The surface that this minibinder covers on the minor tail protein is largely hydrophobic. It runs from a helix, across aromatic and aliphatic side chains on neighboring strands, to a patch formed mostly by loops, and it offers backbone groups for hydrogen bonding along the way.

The target sequence, which may be one domain of the protein: MPELTWSVAWEVAAPPVELLPAQPIPPTPPGDDADEAAAQQYSDDYAAYEVALDEAYHQTQTVLADEQWWSVTRLEFADEAEARTTLPAMVRANASSPYARNFRLETSPPRVWAPVS

The starting binder, 73 residues long: SQTIDELLHEIEMQLYERIRRNPGRRRYSFTTSEGDRVEAVVLEEVAPYLVFVKVVVNGETVYFFVFLLQLRR

Predicted structure:
């Protein structure tokens, strides 16, 4: 029986960095002895930070909607069992990344070298 | 004790800090807050802000995309 090559394949995006929004900076939590005004200020700053995160997320999604930035990448494995074990681990580890998508198993027939006529 | 998700998040954050501070370095080793030994290798620099990393922790292999675009923090 021919040996199949087993891989995990995915798409990865690498747009130019100048197209991506700056990442918002989270506010510094107040110290343990912070008064009520400082605690309220932190609460307000954190709400503003969350709004900025949402805006940056949507701007990033707009850039990533352009298919020109996406390419297919593959990682080959020694056998089917290793590929099948690795796929869900990769999906889990990268679940929050907007730069990787469509993780899947792939097989291909063995490589065969032939002379060029 | 950490859940698997908490472990992976800590590993990602520690990789972020180390990779950002050591441009061009391919291999990293460190210990998590719970004492897990992590070995990591950068397999590909996909972009200046995005690297693909193979991580071995507790005998398990995990592959990460690490986002490096936080230059002003």
């Amino acid at each position: 029986m021919p040996e199949l090559t087993w891989s995990v394949a995915w798409e990865v995006a690498a747009p130019p960095v100048e197209l991506l929004p700056a990442q918002p900076i989270p506010p510094t939590p107040p110290g343990d002895d912070a008064d009520e005004a400082a605690a309220q200020q932190y609460s307000d700053d954190y709400a503003a930070y969350e709004v900025a995160l949402d805006e940056a997320y949507h701007q990033t999604q707009t850039v990533l909607a352009d298919e020109q930035w996406w390419s297919v990448t593959r990682l080959e494995f020694a056998d089917e069992a290793e590929a099948r074990t690795t796929l869900p681990a990769m999906v889990r580890a990268n679940a929050s990344s907007p730069y990787a998508r469509n993780f899947r198993l792939e097989t291909s027939p063995p490589r065969v070298w032939a002379p060029v006529s | 004790s950490q859940t698997i998700d908490e472990l992976l998040h800590e590993i990602e954050m520690q990789l972020y800090e180390r990779i950002r501070r050591n441009p061009g370095r391919r291999r990293y080793s460190f210990t998590t807050s719970e004492g897990d030994r992590v070995e990591a290798v950068v397999l590909e620099e996909v972009a200046p802000y995005l690297v693909f990393v193979k991580v071995v922790v507790n005998g398990e292999t995990v592959y990460f995309f690490v986002f490096l675009l936080q230059l002003r923090r």

However plausible, the structures and binding effects described here are computed predictions, not measurements. Each candidate carries mutations in the binder and is compared with the parent, the best design up to that point.

The first candidate combines Ala47Ile, Phe67Pro, Leu69Ser and Gln70Leu. In the parent, Phe67 rests on target Tyr99 and Leu69 on target Val17, while Ala47 and Gln70 graze target Ala14 and Gln23, respectively. The predicted effect on binding is strongly detrimental, and no reliable complex emerges. Proline may distort the binder's fourth strand, which carries much of the interface, although the other mutations could share the blame.

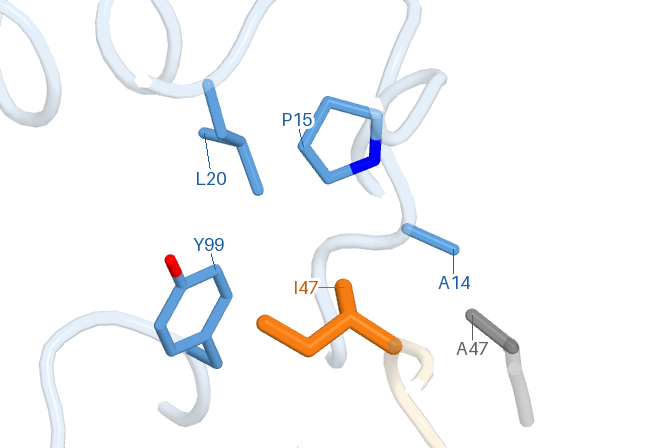
Ala47Ile near target Ala14, Pro15, Leu20 and Tyr99, with the old side chain gray, the new one orange and target residues blue. Here and below, any dashes link polar atoms that lie close in one sampled model; some don't hold up in repeat predictions, and the text doesn't count them.

Leu50Phe, Tyr63Ser, Phe64Leu and Arg73Phe come next. Binder Tyr63 nestles among target Leu75, Phe77, Thr86 and Met90, and its backbone hydrogen-bonds to target Asn94. Binder Leu50 meets target Tyr99, Phe64 covers target Ala93, and Arg73 has no lasting partner. The set is predicted to reduce affinity sharply. Its placement is uncertain, but serine is probably too small and polar to replace a ring in that hydrophobic cluster.

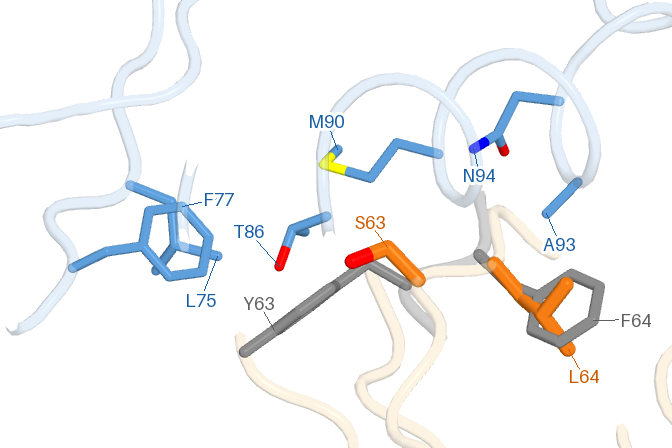
Tyr63Ser and Phe64Leu, laid onto the parent's pose, with target Leu75, Phe77, Met90 and Ala93.

Ile4Glu alters a helix residue that brushes target Arg92, and Leu71Pro a tail residue without a regular contact. Predicted affinity is compromised. Glutamate might seem a natural partner for arginine, but there is no dependable model of the complex to show such a pairing or explain the loss.

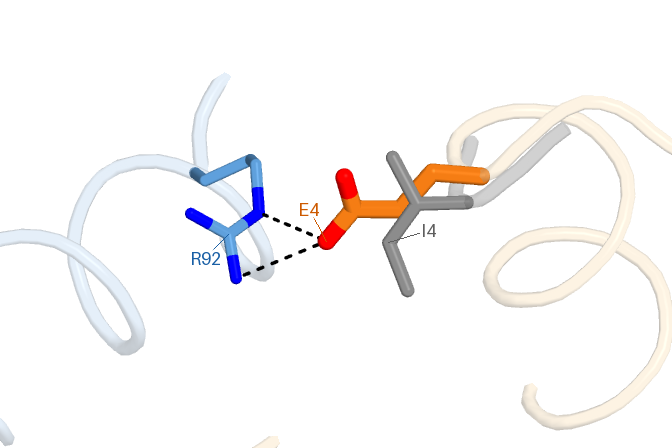
Ile4Glu beside target Arg92.

Leu50Lys and Phe67Tyr change strand residues that both lean on target Tyr99. Their computed effect is very unfavorable, and the binder cannot be placed with confidence. A charge at the formerly hydrophobic position 50 is a plausible cause, though the added hydroxyl is not tested separately.

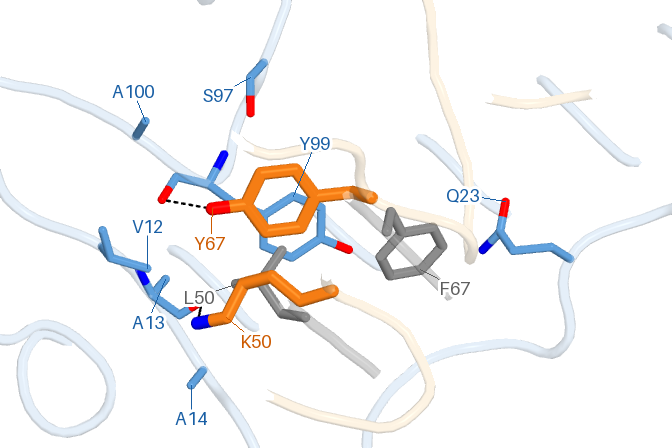
Phe67Tyr and Leu50Lys with target Val12, Ala14, Ser97 and Tyr99.

Glu12Lys reverses the charge of a helix residue that has no steady partner. It comes with Phe65His, where the old ring lies against target Trp10, Val12, Ala100 and Phe103 and the backbone bonds to target Asn94. The pair is predicted to enhance affinity greatly, and this candidate becomes the parent. Binder Lys12 hydrogen-bonds to the backbone of target Ala93, while His65 retains target Val12 and Asn94 but makes less hydrophobic contact. The gain may come from anchoring the helix, from a more polar ring at position 65, or from both.

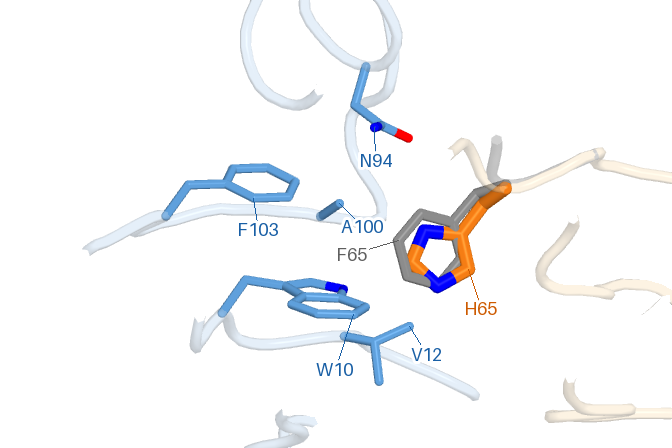
Phe65His among target Trp10, Val12, Asn94, Ala100 and Phe103.

Leu8Asn, Lys12His, Tyr63Ile and Phe64Leu all face the target helix. Binder Leu8 skims target Arg92 and Ala93, Lys12 and Phe64 engage that same alanine, and Tyr63 occupies the cluster around target Met90. Modelled affinity is severely compromised, with no trustworthy bound arrangement. Losing the lysine's reach and the tyrosine's broad face could both contribute.

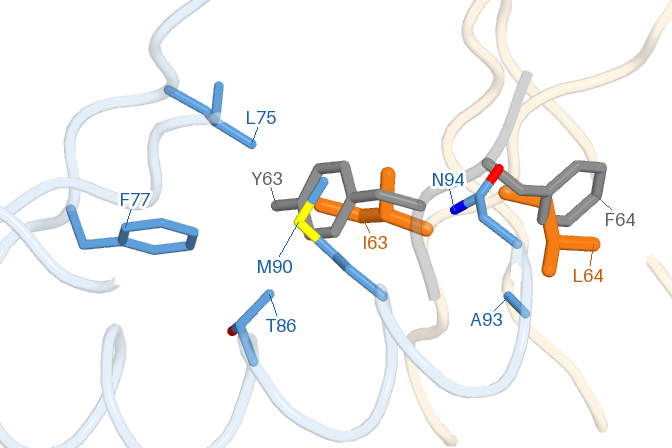
Tyr63Ile and Phe64Leu with target Leu75, Phe77, Met90 and Ala93.

Tyr49Val is a single mutation in a binder loop. The tyrosine spreads over target Ala14, Pro15, Val17 and Leu20 and hydrogen-bonds to the backbone of that proline. The expected effect on binding is strongly detrimental. Valine holds only target Val17, which suggests that this site needs a side chain long enough to span the patch and able to bond to the backbone there.

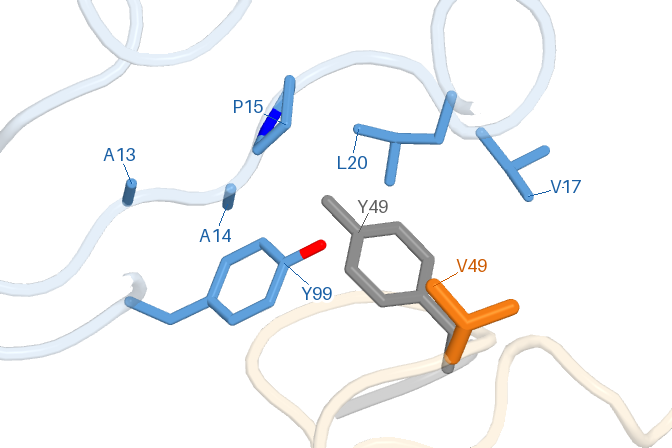
Tyr49Val with target Ala14, Pro15, Val17 and Leu20.

Phe67Asp replaces the ring that rests on target Tyr99 with a small acid. It is predicted to enhance affinity and is carried forward. The aspartate still lies against target Tyr99. Binder Tyr49 now does so too, giving up its packing against target Pro15, and binder Leu69 reaches target Leu20. Removing the bulky ring may let these neighbors settle more favorably.

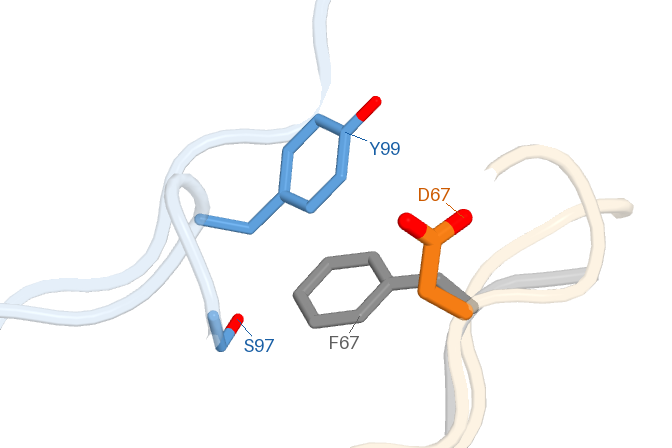
Phe67Asp beside target Ser97 and Tyr99.

The next candidate joins Glu44Asp, Tyr63Glu, Leu69Lys and Arg73Lys. In the parent, Glu44 just reaches target Thr73, Tyr63 fills its hydrophobic cluster, Leu69 covers target Val17 and Leu20, and Arg73 is free. Predicted affinity falls steeply. Binder Asp44 and Lys73 lack partners, whereas Lys69 keeps the leucine's contacts and bonds to the backbone of target Pro21, and Lys12 settles against target Ala93. Binder Glu63 loses target Phe77 and Thr86, and its charge beside target Leu75 and Met90 is the likeliest liability.

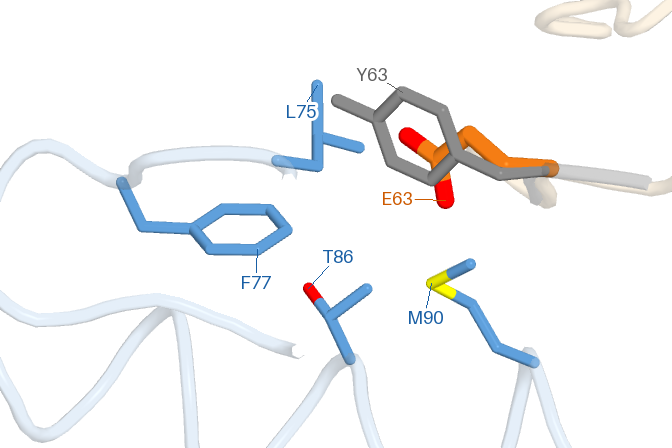
Tyr63Glu among target Leu75, Phe77, Thr86 and Met90.

Arg73Val changes the binder's terminal residue, which has no persistent contact. The computed effect is neutral, so the parent stays. Valine only grazes target Pro26, apparently too lightly to matter.

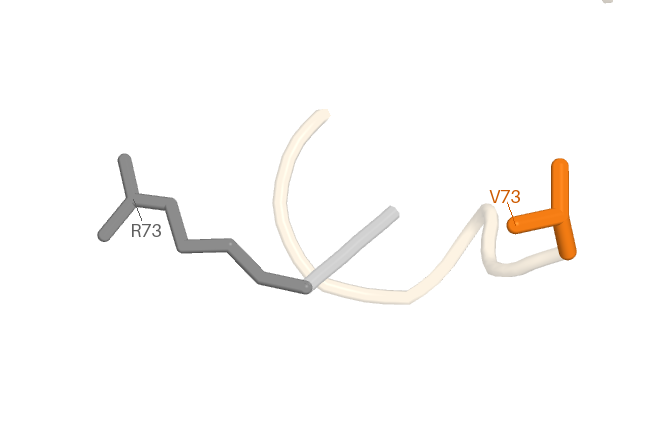
Arg73Val, with the parent laid onto the new pose and no target residue close enough to be drawn.

Tyr49Ala and Leu69Phe alter loop residues that share target Val17 and Leu20. The tyrosine also engages target Ala14, Tyr99 and the Pro15 backbone. The pair is predicted to reduce affinity greatly. Binder Phe69 adds a contact with target Tyr99, but Ala49 has no firm hold on anything. A ring nearby seems to be no substitute for the tyrosine.

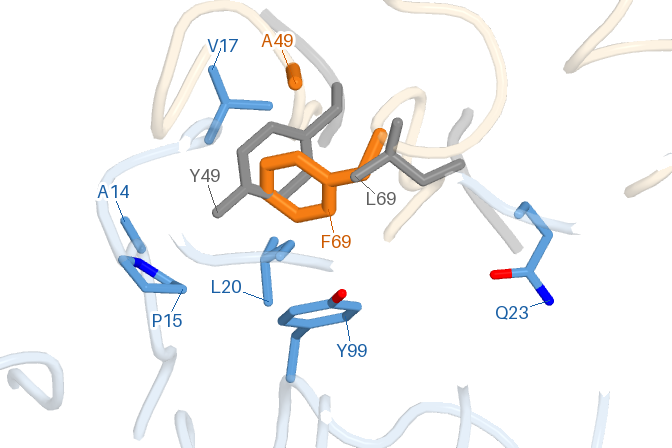
Leu69Phe and Tyr49Ala with target Pro15, Val17, Leu20 and Tyr99.

Gln70Leu removes an amide that lightly touches target Gln23 and Thr60. Modelled affinity is essentially unaltered, and the mutation is not kept. Leucine merely brushes target Gln23, so it probably buries little surface.

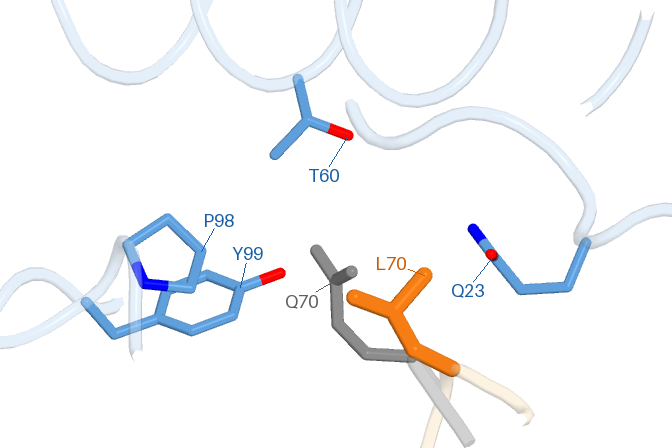
Gln70Leu near target Gln23, Thr60, Pro98 and Tyr99.

Ala47Ser, Leu50Met, Phe64Asn and Arg73His are tried together. In the parent, Ala47 skims target Ala14, Leu50 meets target Tyr99, Phe64 covers target Ala93, and Arg73 is unengaged. The predicted effect is detrimental. Binder Ser47 and Met50 keep the old contacts, His73 grazes target Pro24 and Ile25, and Ile4 closes on target Arg92. However, binder Asn64 scarcely reaches target Ala93 and Asn94, and Val46 slips off target Val12. This thinner packing may account for the decline.

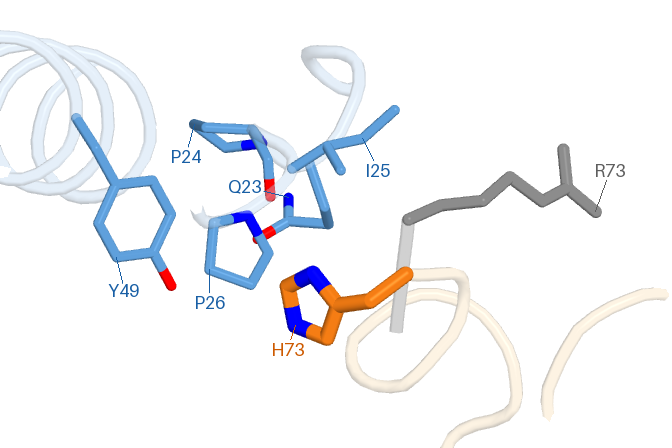
Arg73His near target Pro24, Ile25 and Pro26.

Val46Ala and Leu50Lys change strand residues seated on target Val12 and Tyr99, respectively. They are expected to weaken binding greatly. Binder Ala46 makes only glancing contact with target Val12 and Ala14. Binder Lys50 still lies along target Tyr99, but binder Tyr49 no longer does. Both candidates bearing Leu50Lys fare badly, which casts suspicion on the charge without isolating it.

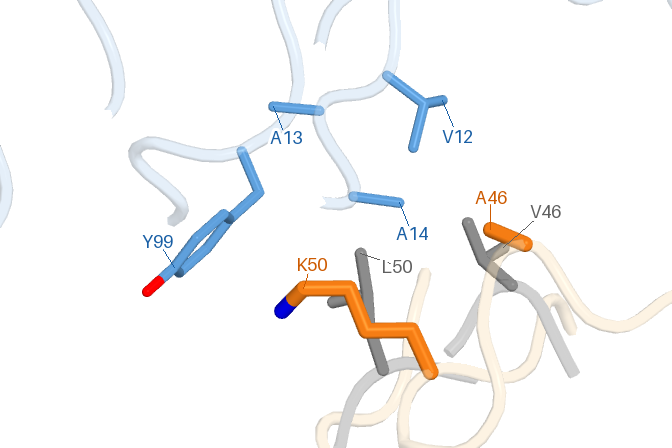
Leu50Lys and Val46Ala with target Val12, Ala14 and Tyr99.

Val56Thr, at a position with no steady target contact, accompanies His65Tyr, where the histidine lies on target Trp10 and Val12. Predicted affinity is about the same, and the parent is retained. Binder Tyr65 keeps the histidine's contacts, hydrogen-bonds to target Trp10 and reaches target Ala100, while Val46 loses target Val12. The gains and the loss may cancel.

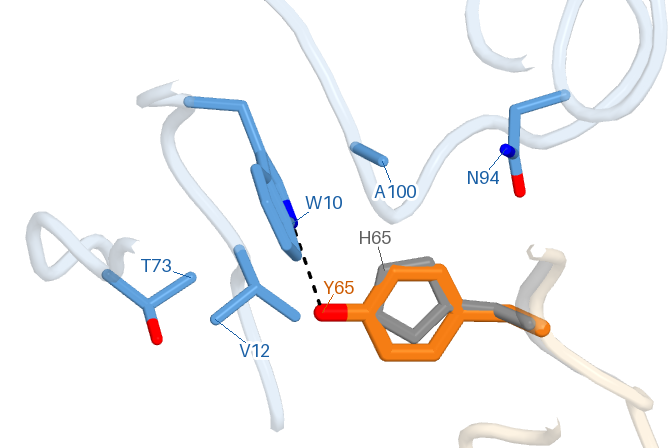
His65Tyr with target Trp10, Val12, Asn94 and Ala100.

Another candidate carries Glu44Asn, Tyr49Ala, Leu69Phe and Gln70Phe. Binder Tyr49 and Leu69 cover the patch around target Val17 and Leu20, Glu44 brushes target Thr73, and Gln70 brushes target Gln23 and Thr60. The computed effect is unfavorable. Binder Asn44 and Ala49 find no stable partners and Phe69 holds only target Val17, but Phe70 lies against target Leu53 and Thr60, and Arg72 against target Tyr57. These helix contacts may explain why the loss is milder than with Tyr49Ala and Leu69Phe alone.

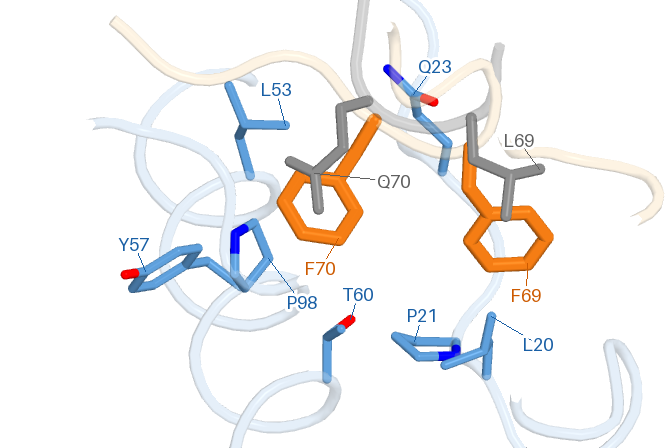
Leu69Phe and Gln70Phe with target Leu20, Leu53, Tyr57 and Thr60.

Ile4Val comes with Gln70Leu, Leu71Pro and Arg72Pro. In the parent, Ile4 skims target Arg92, Gln70 skims target Gln23 and Thr60, and Leu71 and Arg72 have no regular contacts. The set is predicted to enhance affinity and gives the new parent. Binder Val4 sits against target Arg92, and Leu70 against target Ala56 and Tyr57. Binder Pro71 meets target Leu53 and bonds through its backbone to target Tyr57, which Pro72 lightly touches. The prolines may stiffen the tail in a shape that suits this helix. Context seems to matter, since Gln70Leu alone is neutral and Leu71Pro also appears in a losing pair.

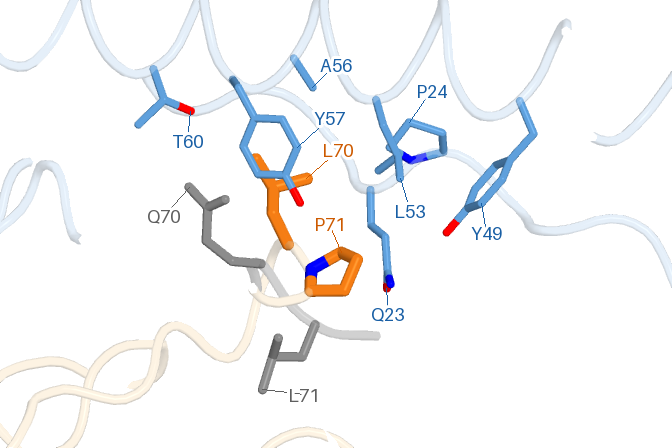
Gln70Leu and Leu71Pro with target Leu53, Ala56, Tyr57 and Thr60.

Phe64Ile exchanges the ring over target Ala93 for a branched side chain. Expected affinity is little changed, and the phenylalanine stays. Isoleucine only grazes target Ala93 and Asn94, so close packing here appears dispensable, at least with a hydrophobic replacement suited to a strand.

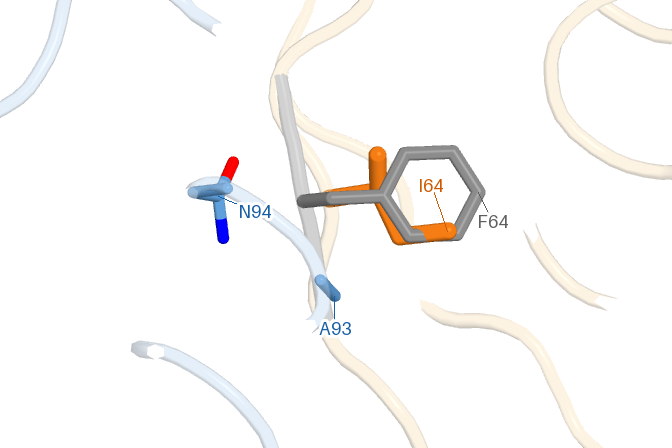
Phe64Ile beside target Ala93 and Asn94.

Lys12Trp, Val46Tyr, Tyr49Leu and Arg73Lys span the interface. Binder Lys12 and Tyr49 bond to the target backbone at Ala93 and Pro15, and Val46 rests on target Val12. Binder Arg73 now forms a salt bridge with target Asp54 and lies on target Tyr57. The predicted effect is strongly detrimental. Binder Trp12 and Leu49 lose hold of the target, and Lys73 keeps the packing but not the salt bridge. Binder Tyr46 adds target Thr73, and Ala47 and His65 also gain packing, but this apparently cannot make up for the lost anchors.

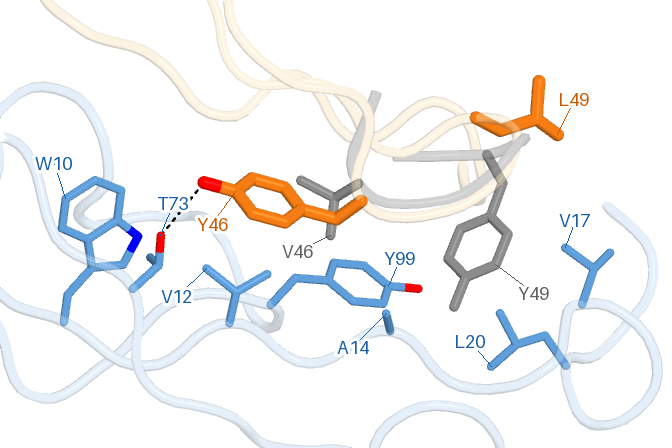
Tyr49Leu and Val46Tyr with target Val12, Val17, Leu20, Thr73 and Tyr99.

The best design overall carries Ile4Val, Glu12Lys, Phe65His, Phe67Asp, Gln70Leu, Leu71Pro and Arg72Pro. It is predicted to bind far better than the starting binder, and its interface is modelled with confidence.

Its sequence: SQTVDELLHEIKMQLYERIRRNPGRRRYSFTTSEGDRVEAVVLEEVAPYLVFVKVVVNGETVYFHVDLLLPPR

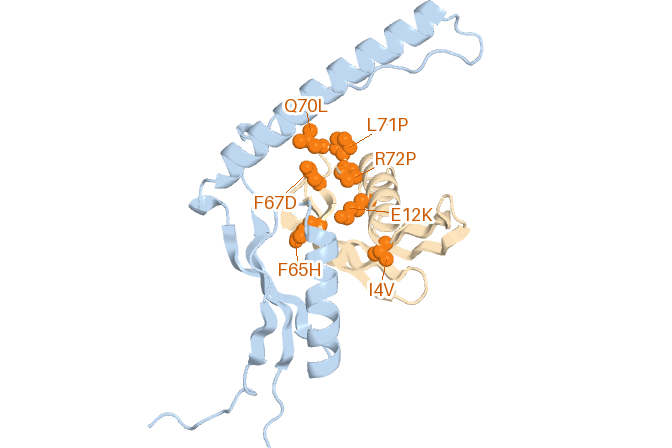
The whole final complex, with the target pale blue, the binder pale orange and side chains that differ from the start as orange spheres.

Against this target, the predictions favor a binder built around tyrosines at positions 49 and 63. The first spans target Val17, Leu20 and Tyr99 and bonds to the target backbone at Pro15. The second fills the cluster of target Leu75, Phe77, Thr86 and Met90. Every candidate that replaces either one fares worse, although only position 49 is tested alone. Around them, the models favor uncharged hydrophobic side chains at binder positions 46, 50 and 64, and an intact fourth strand whose backbone bonds to target Asn94. Binder position 65 suits a polar ring, either histidine or tyrosine, and position 67 does better with aspartate than with phenylalanine.

At the edges, where the evidence comes from combined mutations, the favored binder has Lys12 bonded to the backbone of target Ala93, with Val4 and Asp5 at target Arg92. Its tail of leucine and prolines lies along target Leu53, Ala56 and Tyr57, ending in an arginine paired with target Asp54. The predictions argue against shrinking either tyrosine, placing charge at binder position 50 or 63, putting proline in the fourth strand, or trading a central anchor for contacts at the rim.